# Antibody Fv variants against sporulation protein YqfC

The target is sporulation protein YqfC from Clostridia.

Target sequence: MLKDWIQETQVLPEEIIQDIPVLYVLGQKEIKIMNYKKILHYSPEEMVLLLNANRLIVSGEALNIDYFNEDEICIRGHVISITYQSG

Starting Fv, numbered sequentially along each chain: VH: QVQLVQSGAEVKKPGSSVKVSCKASGGSFDDYAYSWVRQAPGQGLEYLGWILPIFDVTKYNEKFKGRVTITADKSTSTAYMELSSLRSEDTAVYYCARTDGGYSASPSNLYYWGQGTMVTVSS VL: DVVMTQSPLSLPVTLGQPASISCRSSQSVQNIGGKNYLYWFQQRPGQSPRRLIYKASNRDSGVPDRFSGSGSGTDFTLKISRVEAEDVGVYYCMQQGHSTITFGQGTKLEIK

Folding the sequences together gives this model.
């Protein structure tokens, strides 16, 4: 009960989010990545992001960059897999 | 030192197209987003869109979608904005702008600006 | 459609006096990790725009400390503590949202 209430009303604290990569995934159609370092590769089939010490690989179909800035990138399309690759 | 040098002024007839260039120097061209902004005489600033040349990814202001095309030529370090089906209300100074740095530099970080290109649309 | 509304549109100021420019958005400005994606630009007569403030409150390098930005949500302010002759020009706020980048209509600062 208390756990469920806390989860319903809580979002990760801003202090934690600023330094730690955070992924928000909406089904298979949208992924937002916060606190990434750099876009290493983009194609409609694959996006690769540099994180703190590793890489994030987003694979799918018709992937596009909806928006990006230095704090967040939003990818839309049909997401098939999301993989961490150690650096 | 980053510099953005734009093509010269143009006079166009209604219904034609214009293509404005923006040559970047003083840094890597491909890794940064380039934005286009216009300003009609005596009016405010209006955002047109951006390109990220390394991946050839673009995003347009919906007001101009269908009429604006933003491209880049990595071999000449030049970004382009083409506006088609010109009307008299498209008369404006067109600016290119680039971010101030960072690997994932935001298109909204309009730090380096070109000198502007006057485009006049008249019969 | 995020509409940015500046007030006042015309701002005559006596040299050495403070100036304040308001920018209000029709929706909350994008906030990521406590950072408001709101920017201020200065355009001197006959020149390209110059960025003054990024992410609501951060001065760019080379911007005098008499300029300061503040605000959150829908309400933002640019302040000049003591206006100098070189401050003449038009000031624009700008926001970056998820789908749009929009400017305010501008505030013309003049010395009276």
């Amino acid at each position: 009960m208390l756990k469920d209430w806390i989860q319903e009303t809580q979002v990760l604290p801003e202090e934690i989010i600023q330094d730690i990569p955070v992924l928000y995934v909406l089904g298979q159609k949208e992924i937002k990545i916060m606190n990434y370092k750099k876009i290493l590769h983009y194609s409609p089939e694959e996006m690769v992001l540099l994180l703190n010490a590793n890489r994030l690989i987003v694979s799918g179909e018709a992937l596009n960059i909806d928006y990006f800035n230095e704090d967040e990138i939003c990818i839309r399309g049909h997401v098939i897999s999301i993989t961490y690759q150690s650096g | 030192q980053v510099q953005l040098v734009q093509s010269g002024a143009e006079v166009k007839k209604p219904g034609s197209s214009v293509k404005v260039s923006c040559k970047a120097s003083g840094g890597s061209f491909d890794d940064y987003a380039y934005s286009w902004v216009r300003q009609a005489p005596g009016q405010g600033l209006e955002y047109l869109g951006w390109i990220l040349p390394i991946f050839d990814v673009t995003k347009y202001n919906e007001k101009f979608k269908g009429r604006v095309t933003i491209t880049a030529d990595k071999s000449t370090s030049t970004a382009y904005m083409e506006l088609s089906s010109l009307r008299s209300e498209d008369t404006a100074v067109y600016y290119c702008a680039r971010t101030d740095g960072g690997y994932s530099a935001s298109p909204s970080n309009l730090y380096y600006w070109g000198q502007g290109t006057m485009v006049t649309v008249s019969s | 459609d995020v509409v940015m509304t500046q007030s006042p549109l015309s701002l005559p100021v006596t040299l050495g006096q403070p100036a304040s420019i308001s920018c209000r958005s029709s929706q909350s400005v994008q906030n990521i990790g406590g950072k408001n994606y709101l920017y201020w630009f200065q355009q001197r007569p006959g020149q390209s725009p110059r960025r003054l403030i990024y992410k609501a409150s951060n001065r760019d390098s080379g911007v005098p400390d008499r300029f300061s930005g503040s605000g959150s949500g829908t309400d933002f302010t640019l302040k000049i503590s003591r206006v100098e002759a070189e401050d003449v020009g038009v000031y624009y706020c700008m926001q970056q949202g998820h789908s749009t980048i929009t400017f305010g209509q501008g505030t013309k600062l003049e010395i009276k």

Nothing here was measured experimentally; both the structures and the binding effects are computational predictions.

## CDR-H2 and CDR-L1

Round 1 pairs heavy-chain Phe55Arg with light-chain Gly34Lys, and the predicted outcome is a loss of binding relative to the starting design. Phe55 lies across target Ile39, Leu40, His41 and Tyr42. Arginine keeps only Tyr42, adding a hydrogen bond to its backbone. Light-chain Gly34 grazes target Glu14, whereas the lysine finds no steady partner, and the whole pose shifts. Losing the broad aromatic contact is a plausible cause, though the two replacements cannot be separated. The starting design remains the running best.

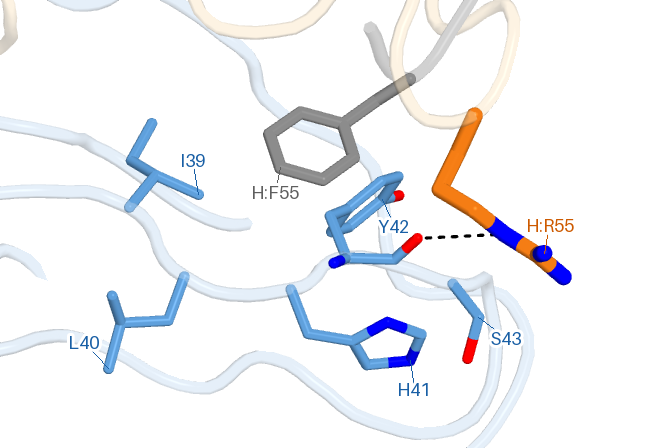
Heavy-chain Phe55Arg beside target Ile39 through Ser43, with the old side chain gray, the new one orange and target residues blue. Each close-up shows one of several predicted models, with close polar atoms joined by dashes; only those that persist from model to model count as bonds in the text.

Given light-chain Tyr37Leu in round 2, the model expects diminished binding. The tyrosine rests against target Asn69 and Asp71 and hydrogen-bonds to both. Leucine is shorter, has no hydroxyl and only brushes Asn69. This polar target loop seems to need both reach and a hydrogen-bonding group.

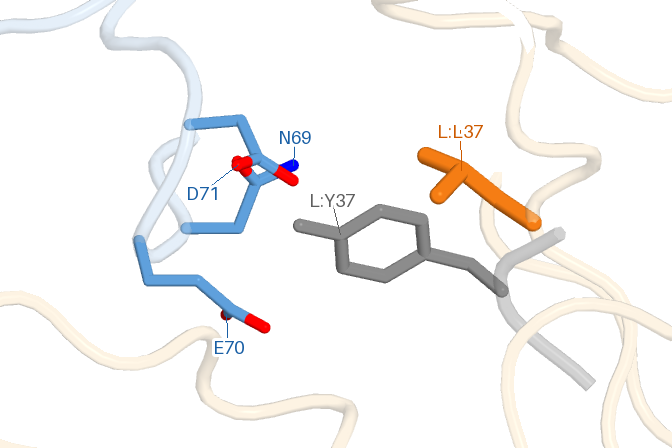
Light-chain Tyr37Leu with target Asn69, Glu70 and Asp71.

If heavy-chain Trp50Val is introduced, as in round 3, the computed verdict is impaired binding. The indole sits against target Phe68, while valine makes no lasting contact, probably because it is too short. The nearby salt bridge from heavy-chain Lys59 to target Asp66 also disappears.

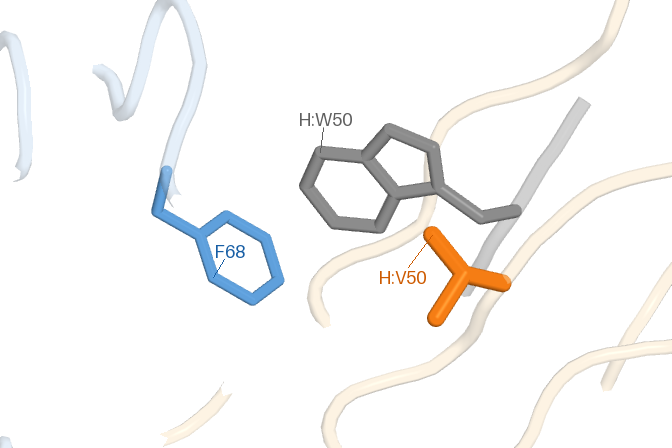
Heavy-chain Trp50Val with target Phe68.

## CDR-H3 and the surrounding loops

Introduced into the running best in round 4, heavy-chain Tyr103Trp produces essentially no change in predicted binding and is not kept. Either ring leans on target Lys38, so the larger aromatic surface apparently finds nothing more to use.

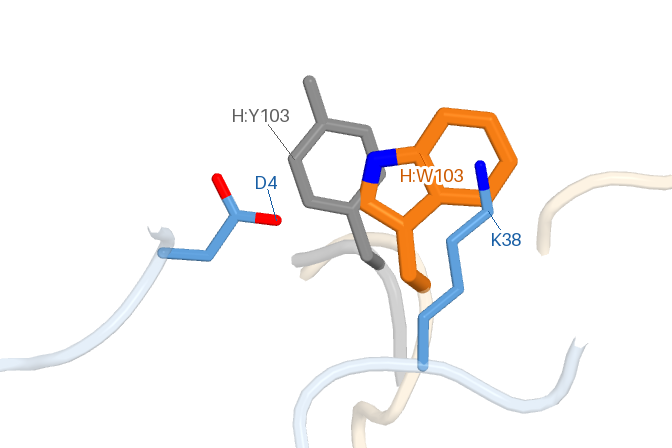
Heavy-chain Tyr103Trp near target Asp4 and Lys38, with the old binder laid onto the new pose.

In round 5, heavy-chain Pro107Phe is a setback for modelled binding. Proline touches target Phe68; phenylalanine extends that contact to Asn69 and Glu70 and bonds to Glu70 through its backbone. Elsewhere in the heavy chain, however, Ser106 leaves target Asn69, Asn109 loses its hydrogen bond to target Glu70, and Phe55 leaves target Leu40. A residue can gain contacts while the interface as a whole suffers.

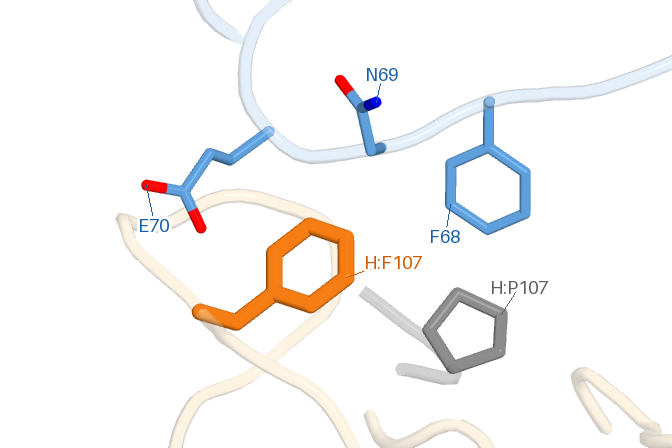
Heavy-chain Pro107Phe with target Phe68, Asn69 and Glu70, the old binder overlaid on the new pose.

The predicted outcome of round 6, light-chain Lys55Tyr in CDR-L2, is about the same binding, so lysine stays. Its salt bridges to target Glu70 and Asp71 give way to a tyrosine hydrogen bond with Glu70. Despite the acidic partners, positive charge seems dispensable here when another polar contact takes its place.

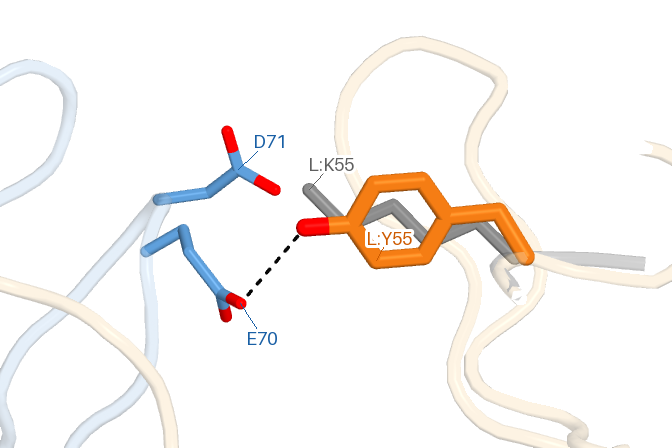
Light-chain Lys55Tyr with target Glu70 and Asp71.

With heavy-chain Pro107Met in round 7, the model expects weaker binding. Methionine retains target Phe68 and adds a backbone hydrogen bond to Glu70. As in round 5, though, heavy-chain Phe55 loses target Leu40 and heavy-chain Asn109 loses target Glu70. Similar losses from different side chains suggest that proline's compact, backbone-restraining ring holds CDR-H3 in a useful shape.

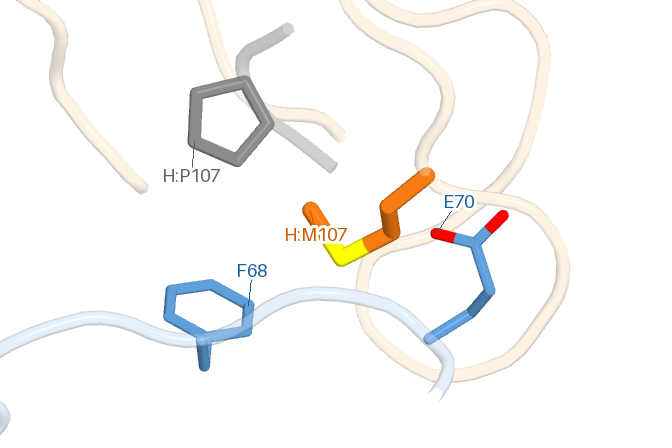
Heavy-chain Pro107Met with target Phe68 and Glu70, the old binder overlaid on the new pose.

When round 8 introduces heavy-chain Phe55Leu, the computed verdict is impairment. Leucine still meets target Ile39, His41 and Tyr42 but misses Leu40. Hydrophobicity alone appears insufficient, and a flat ring probably covers this strand better than a branched chain does.

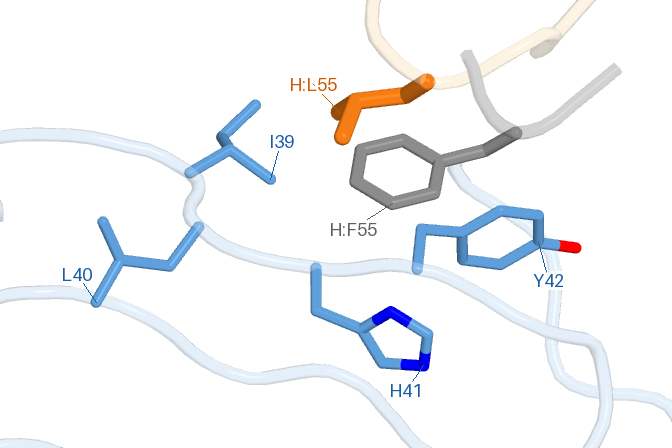
Heavy-chain Phe55Leu with target Ile39, Leu40, His41 and Tyr42.

## CDR-L1 and CDR-L3

Introduced in round 9, light-chain Ile32His produces a predicted gain in binding and becomes part of the running best. Isoleucine lies against the acidic target residues Asp71 and Glu72, whereas histidine settles against Tyr24 and Met34. Aromatic and sulfur-containing neighbors plausibly suit an imidazole better than carboxylates suit a hydrocarbon. Heavy-chain Tyr103 also gains a hydrogen bond to the backbone of target Ile39, although light-chain His98 lets go of target Tyr67.

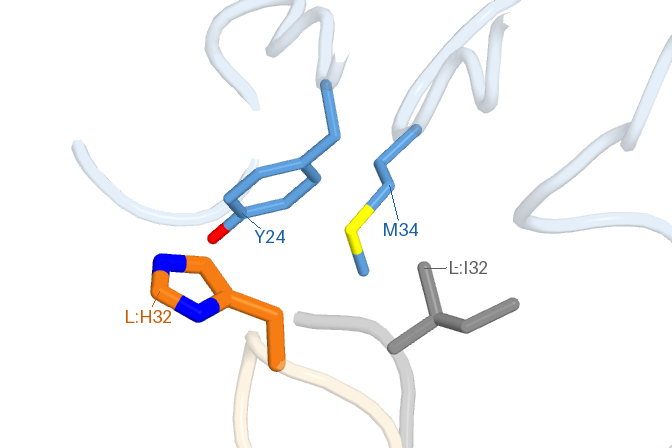
Light-chain Ile32His with target Tyr24 and Met34, the old binder overlaid on the new pose.

Added to this binder in round 10, light-chain Gln96Trp is a setback for predicted binding. Glutamine only skims target Phe68 and Asn69; tryptophan presses against both and Tyr67, and its backbone bonds to Asn69. Meanwhile, heavy-chain Lys59 and Ser104 lose hydrogen bonds to the target backbone, and heavy-chain Tyr103 leaves target Lys38. The added bulk may unseat the heavy chain.

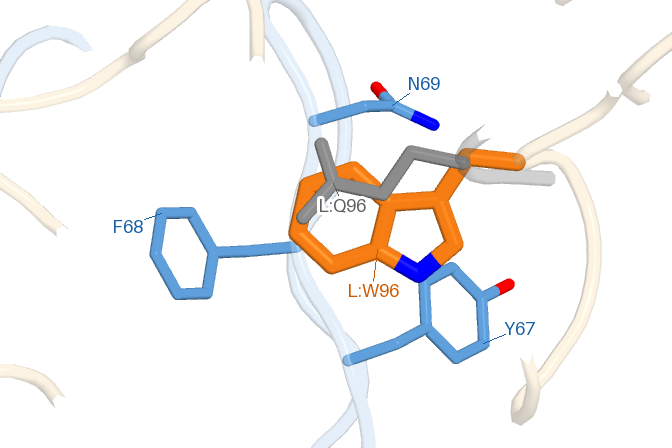
Light-chain Gln96Trp with target Tyr67, Phe68 and Asn69.

## The aromatic contacts and their neighbors

Round 11 combines heavy-chain Phe55Arg with light-chain Tyr37Gln, and the modelled outcome is a loss of binding. Arginine touches target His41 and Tyr42 and bonds to the Leu40 backbone, but gives up Ile39. Glutamine preserves the tyrosine's hydrogen bonds to target Asn69 and Asp71, yet no longer lies against Asn69. Either replacement could be responsible, and both give up contact that a ring supplies.

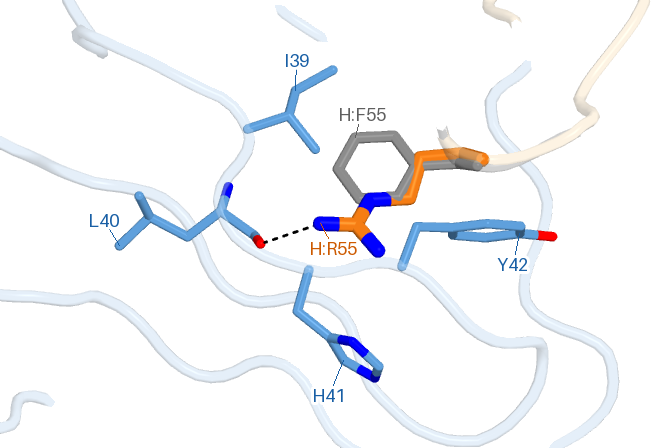
Heavy-chain Phe55Arg with target Ile39 through Tyr42.

Given heavy-chain Trp50Ile in round 12, binding is expected to diminish. In the running best, tryptophan spans target Ile65 and Phe68. Isoleucine reaches only Phe68, the pose shifts, and heavy-chain Tyr103 and Ser104 lose their bonds to target Ile39. Together with the valine result, this suggests that smaller aliphatic groups cannot fill the indole's space.

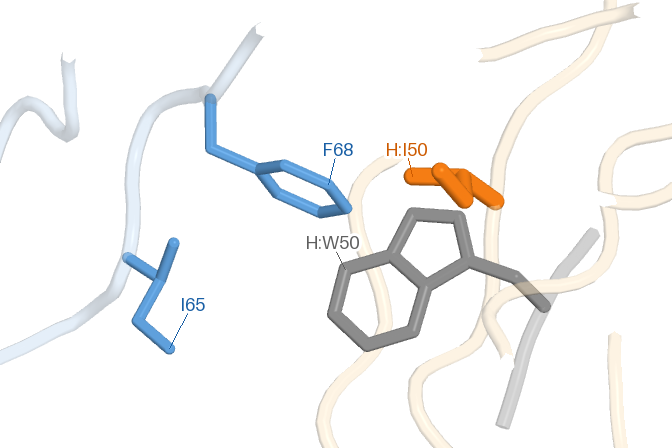
Heavy-chain Trp50Ile with target Ile65 and Phe68.

If heavy-chain Tyr103Gly and light-chain Lys35Thr go in together, as in round 13, the computed verdict is roughly unchanged binding, and neither is kept. Glycine gives up the tyrosine's contacts with target Lys38 and Ile39 and merely grazes Lys37. Threonine loses the lysine's salt bridge to target Asp71. Those interactions may contribute little, or a new hydrogen bond from heavy-chain Ser106 to the backbone of target Phe68 may compensate.

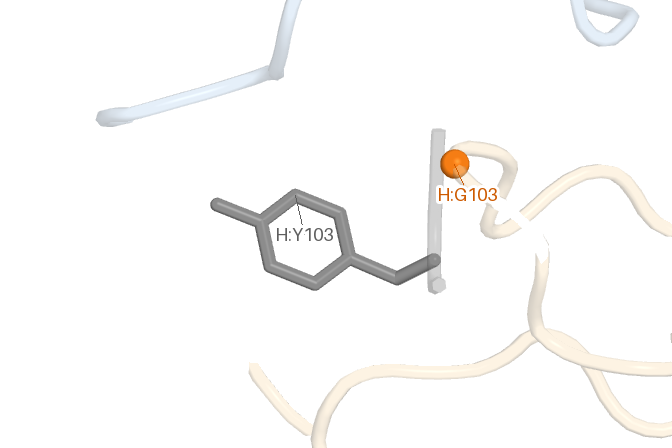
Heavy-chain Tyr103Gly, with the old binder overlaid on the new pose and no target residue close enough to draw.

## Where the light-chain loops meet CDR-H3

Introduced into the running best in round 14, light-chain His32Ile and Gln96Leu produce a predicted loss of binding. Position 32 leaves target Tyr24 and Met34 and returns to Asp71 and Glu72. Leucine, much like the glutamine it replaces, makes only glancing contact with target Asn69. Undoing round 9 could account for the result, although the leucine's share is unknown.

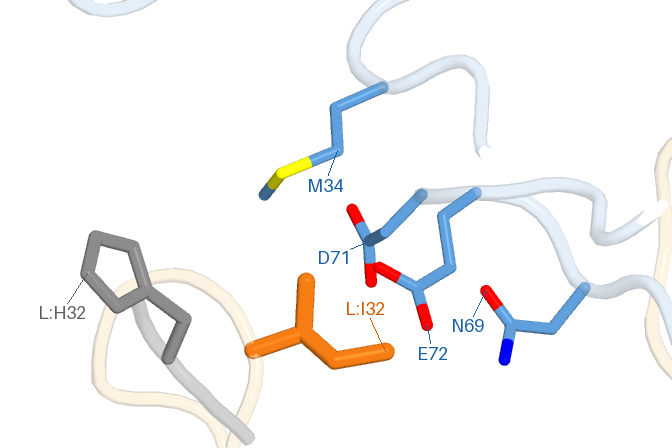
Light-chain His32Ile with target Met34, Asn69, Asp71 and Glu72, the old binder overlaid on the new pose.

In round 15, heavy-chain Ala105Leu with light-chain Gln96Ser is a setback for modelled binding. Position 105 hardly reaches target Phe68 with either side chain. Ser96 gains a backbone hydrogen bond to target Asn69, but heavy-chain Tyr103 loses target Lys38 and Ile39. Since round 13 tolerates that same loss, the contacts do not clearly explain this result.

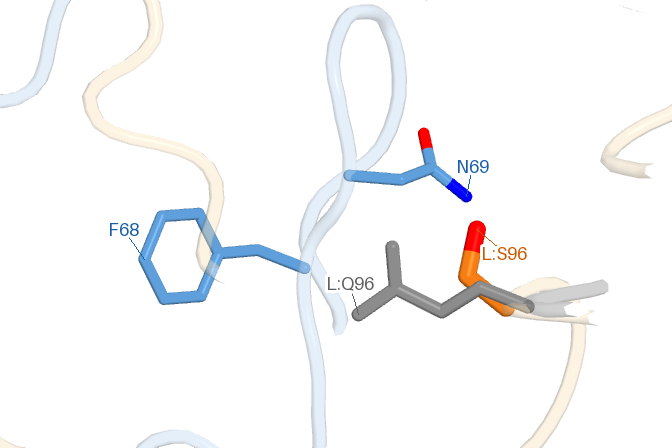
Light-chain Gln96Ser with target Phe68 and Asn69.

Round 16 pairs light-chain Gly33Leu with light-chain Gln96Gly, and the predicted outcome is improved binding, so both join the running best. Position 33 trades a backbone hydrogen bond to target Gln18 for nonpolar contact with Val22 and Met34, extending the patch that light-chain His32 occupies. Gly96 replaces glutamine's faint contacts with a backbone bond to target Asn69, and light-chain Tyr39 now bonds to target Glu70.

The bond to Asn69 also appears with tryptophan and serine in variants that fare worse, so it does not guarantee a gain. Leucine may bury useful hydrophobic surface, and glycine may make room for the target loop, but neither is tested alone.

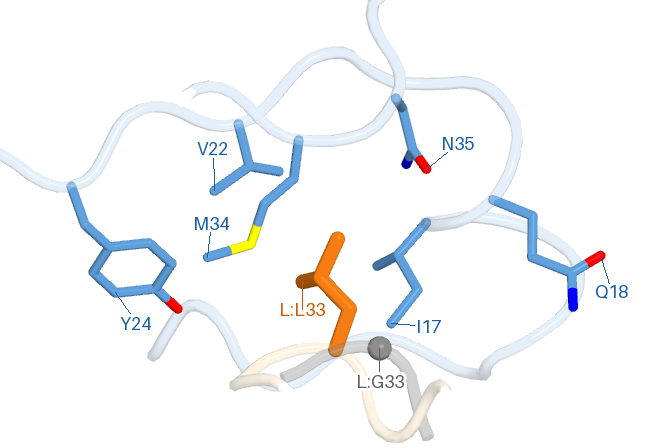
Light-chain Gly33Leu with target residues including Gln18, Val22, Tyr24 and Met34.

Given heavy-chain Thr99Gly in round 17, the model expects improved binding, and the replacement is kept. Neither residue makes steady contact with the target, and heavy-chain Ser106 loses its bond to the backbone of target Phe68, so the contacts do not explain the gain. One possibility is that glycine gives the base of CDR-H3 more room or freedom.

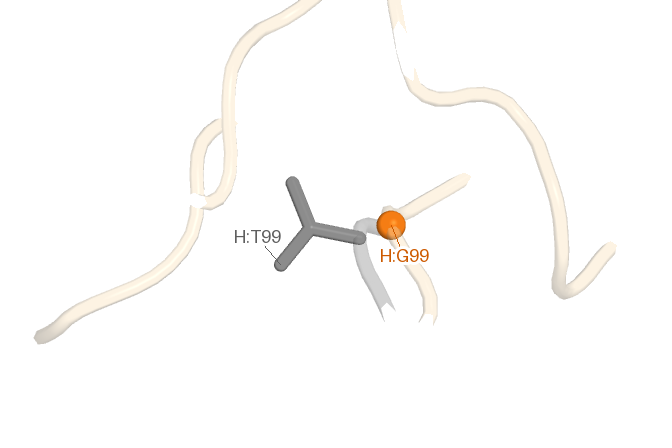
Heavy-chain Thr99Gly, with no target residue close enough to draw.

## The whole interface

The best design of the series carries light-chain Ile32His, Gly33Leu and Gln96Gly with heavy-chain Thr99Gly. It ranks far above the start in predicted binding, and its interface is modelled with confidence.

Final Fv: VH: QVQLVQSGAEVKKPGSSVKVSCKASGGSFDDYAYSWVRQAPGQGLEYLGWILPIFDVTKYNEKFKGRVTITADKSTSTAYMELSSLRSEDTAVYYCARGDGGYSASPSNLYYWGQGTMVTVSS VL: DVVMTQSPLSLPVTLGQPASISCRSSQSVQNHLGKNYLYWFQQRPGQSPRRLIYKASNRDSGVPDRFSGSGSGTDFTLKISRVEAEDVGVYYCMQGGHSTITFGQGTKLEIK

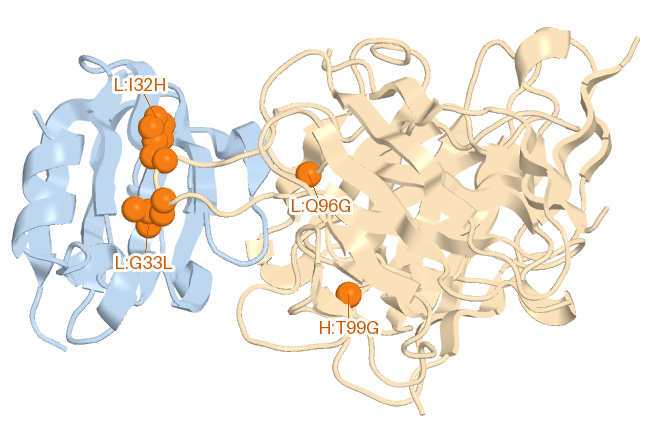
The final complex, with the target pale blue, the binder pale orange and side chains that differ from the start as orange spheres.

On the heavy chain, the predictions favor broad aromatic side chains over the target's strands: Trp50 against target Ile65 and Phe68, and Phe55 across target Ile39 through Tyr42. They also favor a compact Pro107 beside target Phe68 and glycine at position 99, which presumably acts indirectly.

On the light chain, they favor Tyr37, which offers both a ring and a hydroxyl to the target loop from Asn69 to Asp71, and His32 against target Tyr24 and Met34. A hydrophobic Leu33 on target Val22 and Met34 is favored in combination with Gly96. Heavy-chain position 103 and the charges at light-chain positions 35 and 55 look more tolerant in the variants tried.

The predictions argue against swapping heavy-chain Trp50, heavy-chain Phe55 or light-chain Tyr37 for nonaromatic residues, and against adding bulk at heavy-chain 107 or light-chain 96, where new local contacts come with losses elsewhere in the interface.